# Fitting a minibinder to TrbC

A methionine sits at the start of a helix in TrbC, the Type-F conjugative transfer system pilin assembly protein. It offers a binder two kinds of chemistry: a flexible, oily side chain to pack against and a backbone available for hydrogen bonding.

The target sequence: MKKSLVPLFAGITAVMNVQAQGLQVDSTVNETAYFLSASVPEKDLAMLMKAAEEHDIPVYFRGLISDSMEKTAKYIMYMVTTYRVKGIQIDPVRFDRYGVKQVPALVKKCGDRFDIVYGNIALKQAIEMINTRGECNFTE

The starting design, a helical minibinder of 92 residues: SPEEERRRKEMEKVMEALGEWLGKHKGDPEIVTISFEMGVNFAYLLGQMPALTLETVKEFISQFKDVAELSDEDIEERAEEVYRVLSEHEGQ

The predicted pose of the binder on its target:
Amino acid sequence: MKKSLVPLFAGITAVMNVQAQGLQVDSTVNETAYFLSASVPEKDLAMLMKAAEEHDIPVYFRGLISDSMEKTAKYIMYMVTTYRVKGIQIDPVRFDRYGVKQVPALVKKCGDRFDIVYGNIALKQAIEMINTRGECNFTE
Amino acid sequence: SPEEERRRKEMEKVMEALGEWLGKHKGDPEIVTISFEMGVNFAYLLGQMPALTLETVKEFISQFKDVAELSDEDIEERAEEVYRVLSEHEGQ
């Protein structure tokens, strides 16, 4: 019962309005989503994507590398073949829904509320921060 | 419209890159399937796929039948997997 000593200061309280935009969502549906981008160094990106796969959490990018679908497709294909990661979905609507301002970001939505944790930390730690200190501490 | 034409041309570039990649990795079923997942996601984003359905996914994958050396059975199986993966993110 001692694994919950991770300090939690900014992530939970960060929901207090930076993320107000794009809030028309189904309040009965829970969601966990992990937000990344090509701005994460590729070796770190691969590790984070593998962790998301282990936790069955979908990974999203906001948009395009150099405003080019072709370059983005080539980068994703490179990552898949080099690191054998699962694919990434491009979903700018989801980024706007939660007002995601930087990556990595973990979001857990419950009803019409959500928790968001920013930072280059292990996904397991971000999950624990929400589960111990967030409003959306559901399991599954 | 000019925006629709731009998106179509961008999708053409994506399709060319995807074809090259599939030709190189056709012996790896996991990489091929993930590649189709990405391609379908991009086609949908660019308005080149009117709906995400098993039929539209099969049609997309079929365009690569020759370069990826897929049988009709391969296409069916991969389309089912791609559709399953992509549709699970729509909720329920």

That methionine is target M69, and the site continues along its helix, through A73, I76, M77 and T81, into the neighbouring loops. The binder faces it mainly with helices 1 and 2. Every structure here is computed, and every gain, loss or tie is an estimate rather than a measurement. Each candidate is made from the best design so far and compared with it.

## 1. W21L and H89Y

Binder W21, on helix 1, rests against target M77 and T81. Binder H89, on helix 4, touches target P58 and hydrogen-bonds to Q89 and, through its own backbone, R94. Do W21L and H89Y favour or disfavour binding?

Result: They are predicted to do neither, and the starting design stays. The binder shifts, with L21 keeping only target M77 and Y89 only target P58. The lost contacts seem dispensable, although the mutations could offset each other.

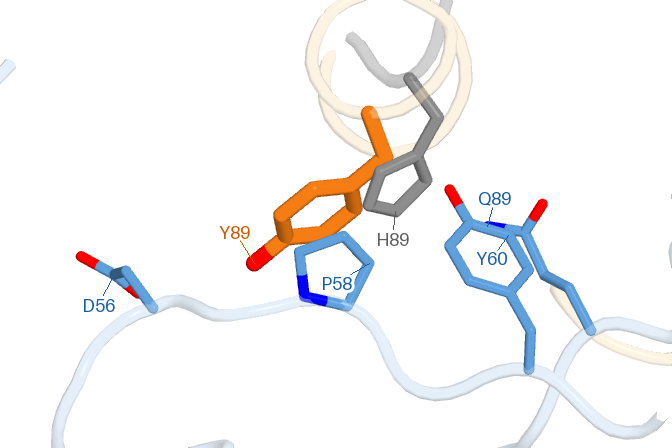
H89Y, with the old side chain in gray, the new one in orange, and target D56, P58, Y60 and Q89 in blue. Throughout, dashed lines are the polar contacts of just the one model drawn; the text counts only contacts that most of the models share.

## 2. M38V

On binder helix 2, M38 lies against target A73, I76 and M77. How does M38V rank against the best design so far?

Result: Level in predicted binding, so it is not kept. The shorter valine reaches only target I76, while binder W21 picks up target Y78 and binder I31 picks up target V80, which may compensate.

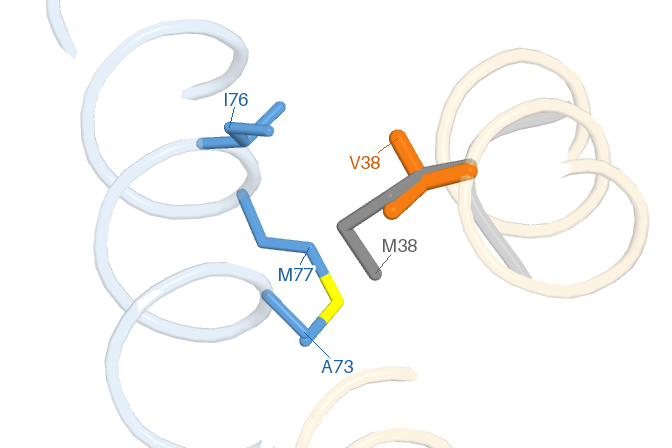
M38V beside target A73, I76 and M77.

## 3. N41Q

Binder N41, on helix 2, touches target Q89 and hydrogen-bonds to the backbone of target I90. Does the longer amide of N41Q hurt or help?

Result: Neither, by prediction, and the starting design stands. Glutamine keeps those contacts and adds a hydrogen bond to the backbone of target I88. Binder F42 loses target I76 and binder L86 loses target Q89, perhaps cancelling the gain.

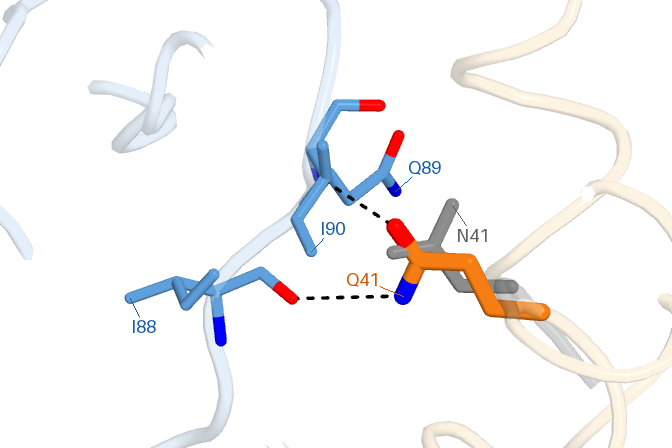
N41Q with target I88, Q89 and I90.

## 4. L18W, W21S and I34M

On binder helix 1, L18 grazes target M77, and W21 covers target M77 and T81. On helix 2, I34 meets target V80 and K86. Do L18W, W21S and I34M give a stronger binder, a weaker one or no change?

Result: A weaker predicted binder, which is set aside. W18 reaches target A73, I76 and M77, but S21 makes little contact and M34 loses target V80. The binder also moves, separating its F42 from target I76 and its L45 from target M69. New bulk may disturb existing packing, though no single mutation can be blamed.

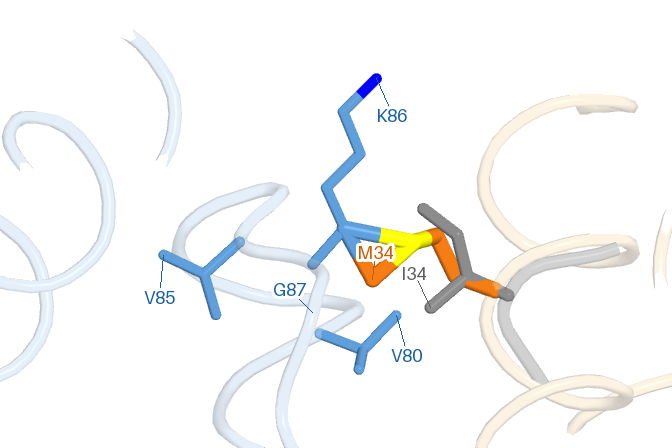
I34M near target V80, V85, K86 and G87, with the old binder laid onto the new pose.

## 5. E10A, E30N and M38Q

Binder E10, on helix 1, touches target S68 and M69 and hydrogen-bonds to the M69 backbone. On helix 2, E30 forms a salt bridge with target R84, and M38 covers target A73, I76 and M77. How do E10A, E30N and M38Q look for binding?

Result: Very poor, with predicted binding deteriorating sharply, so they are dropped. The binder cannot be placed reliably, leaving its new contacts unknown. Removing a hydrogen-bonding group and a charge while making a hydrophobic contact polar is plausibly too much at once.

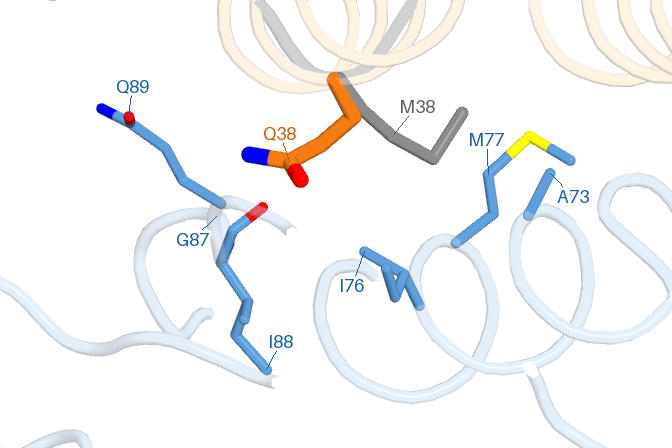
M38Q laid onto the earlier design's pose, near target A73, I76, M77 and I88.

## 6. E10R, L45S and L46Y

Binder E10 hydrogen-bonds to target M69, which helix 2 residues L45 and L46 also touch. L45 additionally meets target I90 and P92. Do E10R, L45S and L46Y favour or disfavour binding?

Result: They strongly disfavour modelled binding and are discarded. In a shifted pose, R10 touches target M69 without the hydrogen bond. S45 trades its packing for a hydrogen bond to the target I90 backbone, and Y46 meets target M69 and I90. Contacts from other binder residues to target I76, T81 and K86 disappear, suggesting widespread disruption.

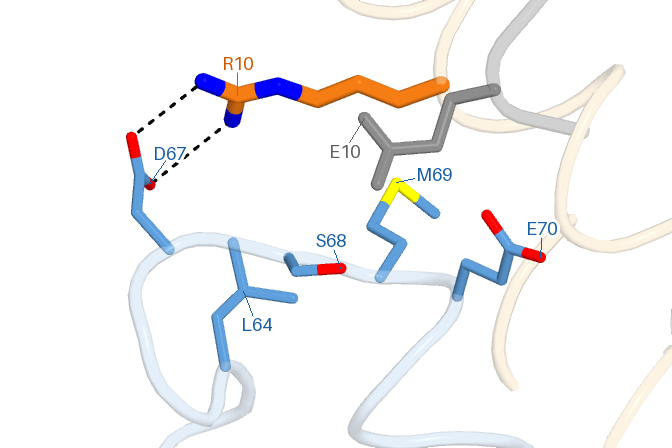
E10R with target L64, D67, S68, M69 and E70.

## 7. I31S, F42E and H89E

On binder helix 2, I31 touches target T81 and R84, and F42 nestles among target M69, T72, A73, I76 and I90. Binder H89 meets target P58, Q89 and R94. Where does a candidate with I31S, F42E and H89E rank?

Result: Far below the starting design in predicted binding, so it goes no further. No dependable arrangement of the complex emerges. Burying a charge in the largely nonpolar surroundings of F42 is a likely cost, but the other mutations may contribute.

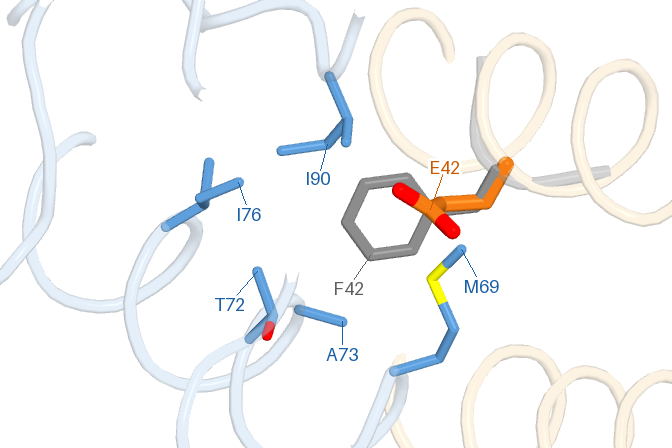
F42E laid onto the earlier design's pose, among target M69, T72, A73, I76 and I90.

## 8. E10V

Binder E10 lies against target S68 and M69 and accepts a hydrogen bond from the latter's backbone. Does E10V hurt or help?

Result: It hurts predicted binding badly and is rejected. Valine still touches target M69, but the hydrogen bond is gone and the binder shifts. Backbone NH groups at the start of a helix lack partners within it, so glutamate probably supplies a cap that valine cannot.

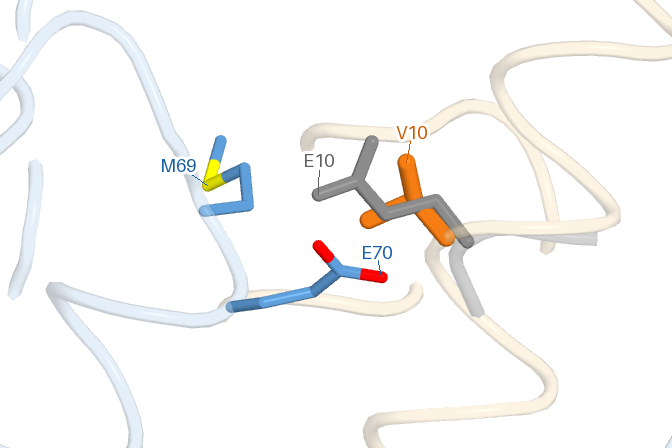
E10V near target M69 and E70, with the old binder laid onto the new pose.

## 9. E10I and F42Y

Binder E10 engages the backbone of target M69, while binder F42 sits between that methionine and target T72, A73, I76 and I90. With E10I and F42Y, is the binder stronger, weaker or unchanged?

Result: Much weaker by prediction, and neither mutation is kept. The modelled complex is too uncertain to read. Isoleucine, like valine, cannot cap a helix, which could explain the drop and leaves the effect of tyrosine unresolved.

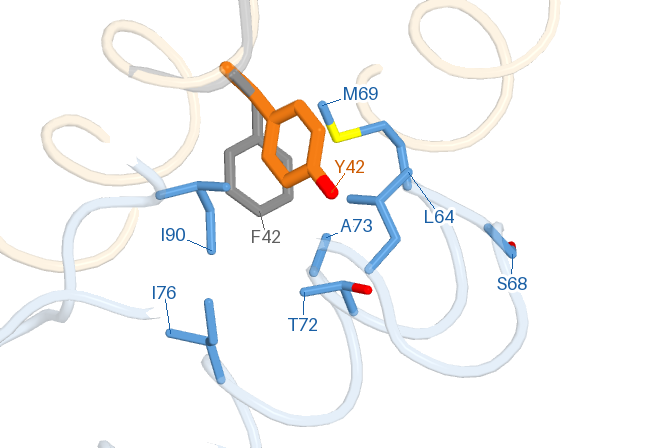
F42Y laid onto the earlier design's pose, near target M69, T72, A73, I76 and I90.

## 10. V14I, S35L and E90Y

Binder V14, on helix 1, touches target M69. Binder S35 on helix 2 and E90 on helix 4 have no consistent target partner. How do V14I, S35L and E90Y look for binding?

Result: Promising. Predicted binding improves, making this the best design so far. I14 spans target M69, E70 and A73, L35 reaches target M77, and Y90 finds no lasting contact. Binder L18 and I31 gain target M77 and V80 respectively, while some contacts with target Q89 lapse. Fuller hydrophobic packing along the target helix is the likely benefit, though no mutation is tested alone.

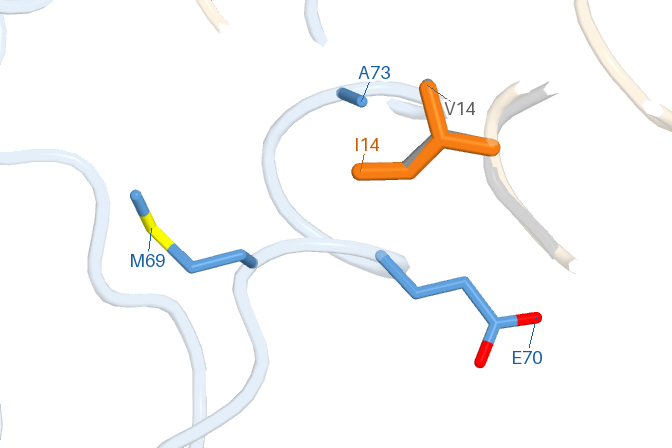
V14I beside target M69, E70 and A73, with the old binder laid onto the new pose.

## 11. W21N

Binder W21 now lies across target M77, Y78 and T81. Does W21N favour or disfavour binding?

Result: It favours computed binding and is carried forward. Asparagine touches only target M77, but binder A17 now reaches M77 too, and binder L35 gains target T81. Removing the bulky ring may let its neighbours settle closer.

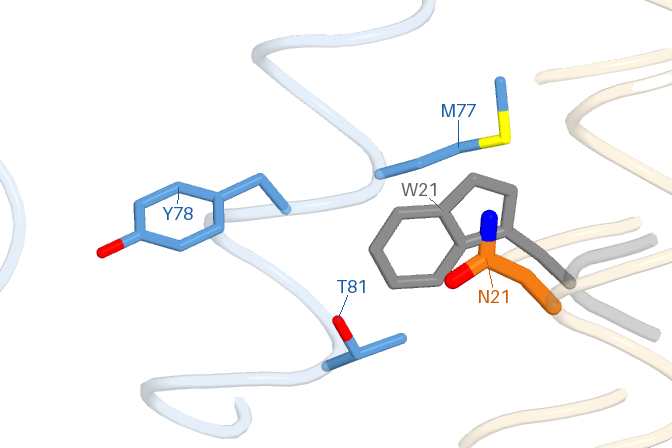
W21N with target M77, Y78 and T81.

## 12. V85R

Binder V85, on helix 4, makes no sustained contact with the target. How does V85R rank?

Result: Level with the best design so far in predicted binding, and it is left out. Arginine finds no partner either. The pose changes, costing binder E30 its salt bridge to target R84 and binder M38 its contact with target A73. The contacts do not explain the tie.

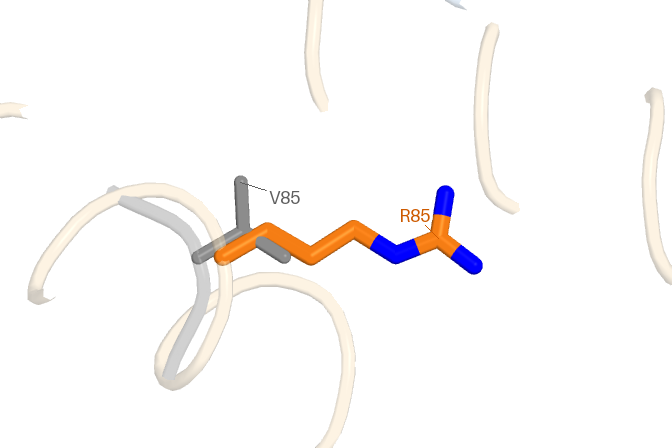
V85R, with the old binder laid onto the new pose and no target residue close enough to draw.

## 13. N21I, M38Y and L46W

Binder N21 touches target M77, binder M38 covers target A73, I76 and M77, and binder L46 meets target M69. Do N21I, M38Y and L46W hurt or help?

Result: They hurt predicted binding and are not adopted. I21 keeps target M77, and W46 adds target L64. Y38 keeps target I76 but leaves A73 and M77 for V80 and I88, hydrogen-bonding to the I88 backbone. The large rings may fit awkwardly despite their new contacts, but the cause is not isolated.

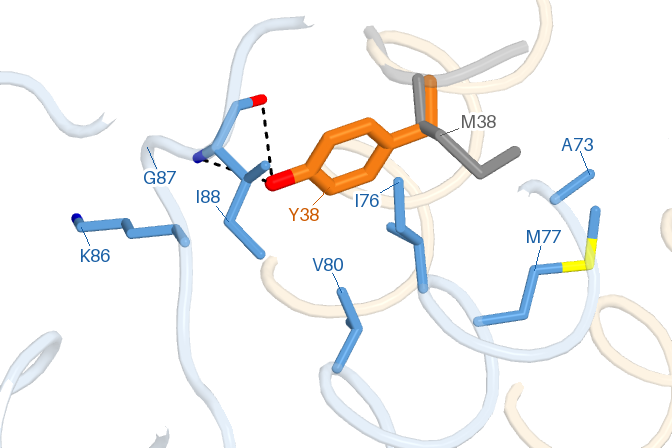
M38Y among target A73, I76, M77, V80 and I88.

## 14. I34N and M38V

On binder helix 2, I34 touches target V80 and K86, and M38, a turn away, meets target A73, I76 and M77. Do I34N and M38V make a stronger binder, a weaker one or no difference?

Result: A stronger predicted binder, and the new best design so far. Both residues keep their partners as the pose adjusts, although binder N21 loses target M77 and binder I31 loses target V80. Valine now reaches target A73 and M77, which it misses in candidate 2. Since M38V alone is neutral there, the gain may depend on N34 or the intervening mutations.

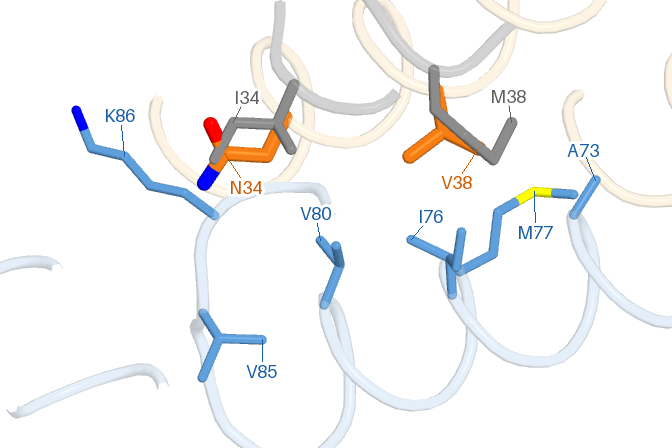
M38V and I34N with target A73, I76, M77, V80, V85 and K86.

## 15. N21L and E59A

Binder N21 now rests on target T81, while binder E59, on helix 3, has no regular target contact. How do N21L and E59A look for binding?

Result: Unremarkable, with predicted binding unchanged, and neither is kept. L21 touches target M77 and T81, and A59 stays uninvolved. The binder shifts so that its E10 and I14 lose their packing against target M69, possibly balancing the gain.

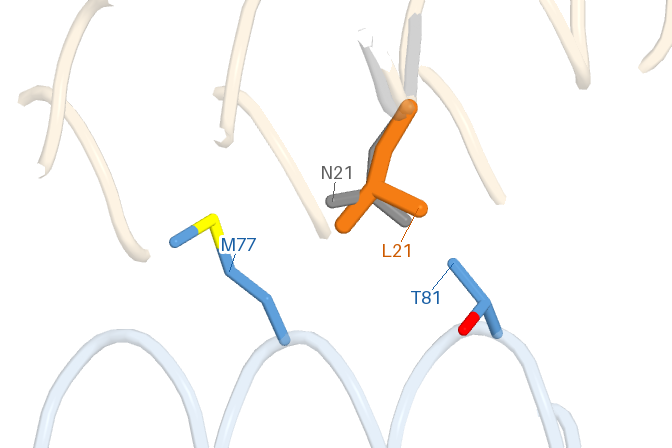
N21L near target M77 and T81, with the old binder laid onto the new pose.

## 16. E37D

Binder E37, on helix 2, hydrogen-bonds to target Q89. Does E37D favour or disfavour binding?

Result: It is expected to do neither, so glutamate stays. The shorter aspartate loses the contact, suggesting that this hydrogen bond adds little, perhaps because water can replace it.

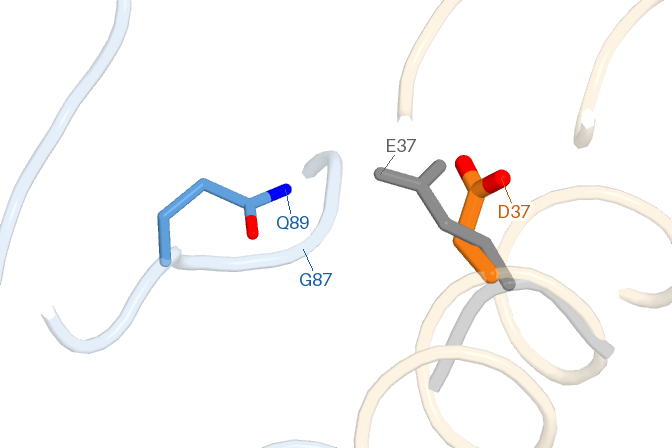
E37D with target G87 and Q89.

## 17. E80K

Binder E80, on helix 4, has no stable partner on the target. Where does the charge reversal E80K rank?

Result: Level in predicted binding, and it is not retained. Lysine also makes no lasting contact, so the charge here probably matters little to the interface.

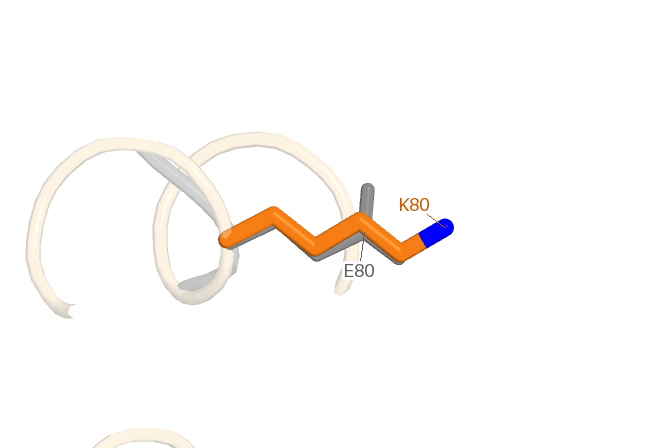
E80K, with the old binder laid onto the new pose and no target residue near enough to show.

## 18. E59A and S62A

Binder E59 and S62 sit on helix 3, outside the interface. Do E59A and S62A hurt or help?

Result: Neither, by prediction, and the best design so far stands. Alanine suits helices, but neither new residue engages the target, which likely accounts for the tie.

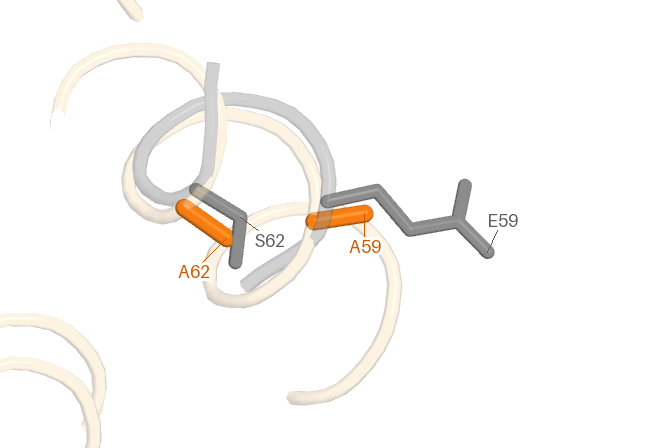
E59A and S62A, with no target residue close enough to draw.

## What TrbC wants from a binder

The overall best is candidate 14, which carries V14I, W21N, I34N, S35L, M38V and E90Y. Its predicted binding is far better than that of the starting design, and its interface is modelled with confidence.

Its sequence: SPEEERRRKEMEKIMEALGENLGKHKGDPEIVTNLFEVGVNFAYLLGQMPALTLETVKEFISQFKDVAELSDEDIEERAEEVYRVLSEHYGQ

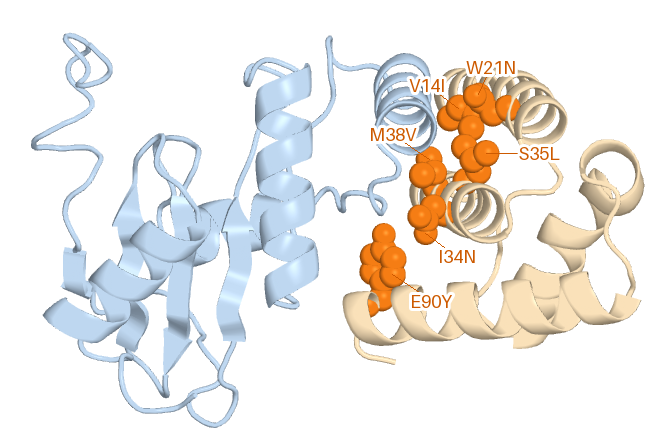
The final complex, with the target in pale blue, the binder in pale orange and the side chains that differ from the start as orange spheres.

The predictions most clearly favour glutamate at binder position 10, which in the final design hydrogen-bonds to the backbones of target M69 and E70. Every candidate that replaces it fares far worse, including one with no other mutation.

They also favour hydrophobic side chains along the target helix: binder I14, F42 and L46 around target M69, and binder L18, L35 and V38 around target M77. At binder position 21, asparagine beats tryptophan once L35 is present, and leucine appears comparable to asparagine. At the edge, binder N34 lies against target V80 and K86, while binder D28 and E30 pair with target R84, although the E30 bridge seems expendable.

Above all, avoid losing the glutamate cap. Charge at binder position 42, polar residues at 38 and 45, and large rings at 18, 38 and 46 also look risky, though they appear only alongside other mutations. Hydrogen bonds to target Q89 and mutations outside the interface seem to make little difference to predicted binding.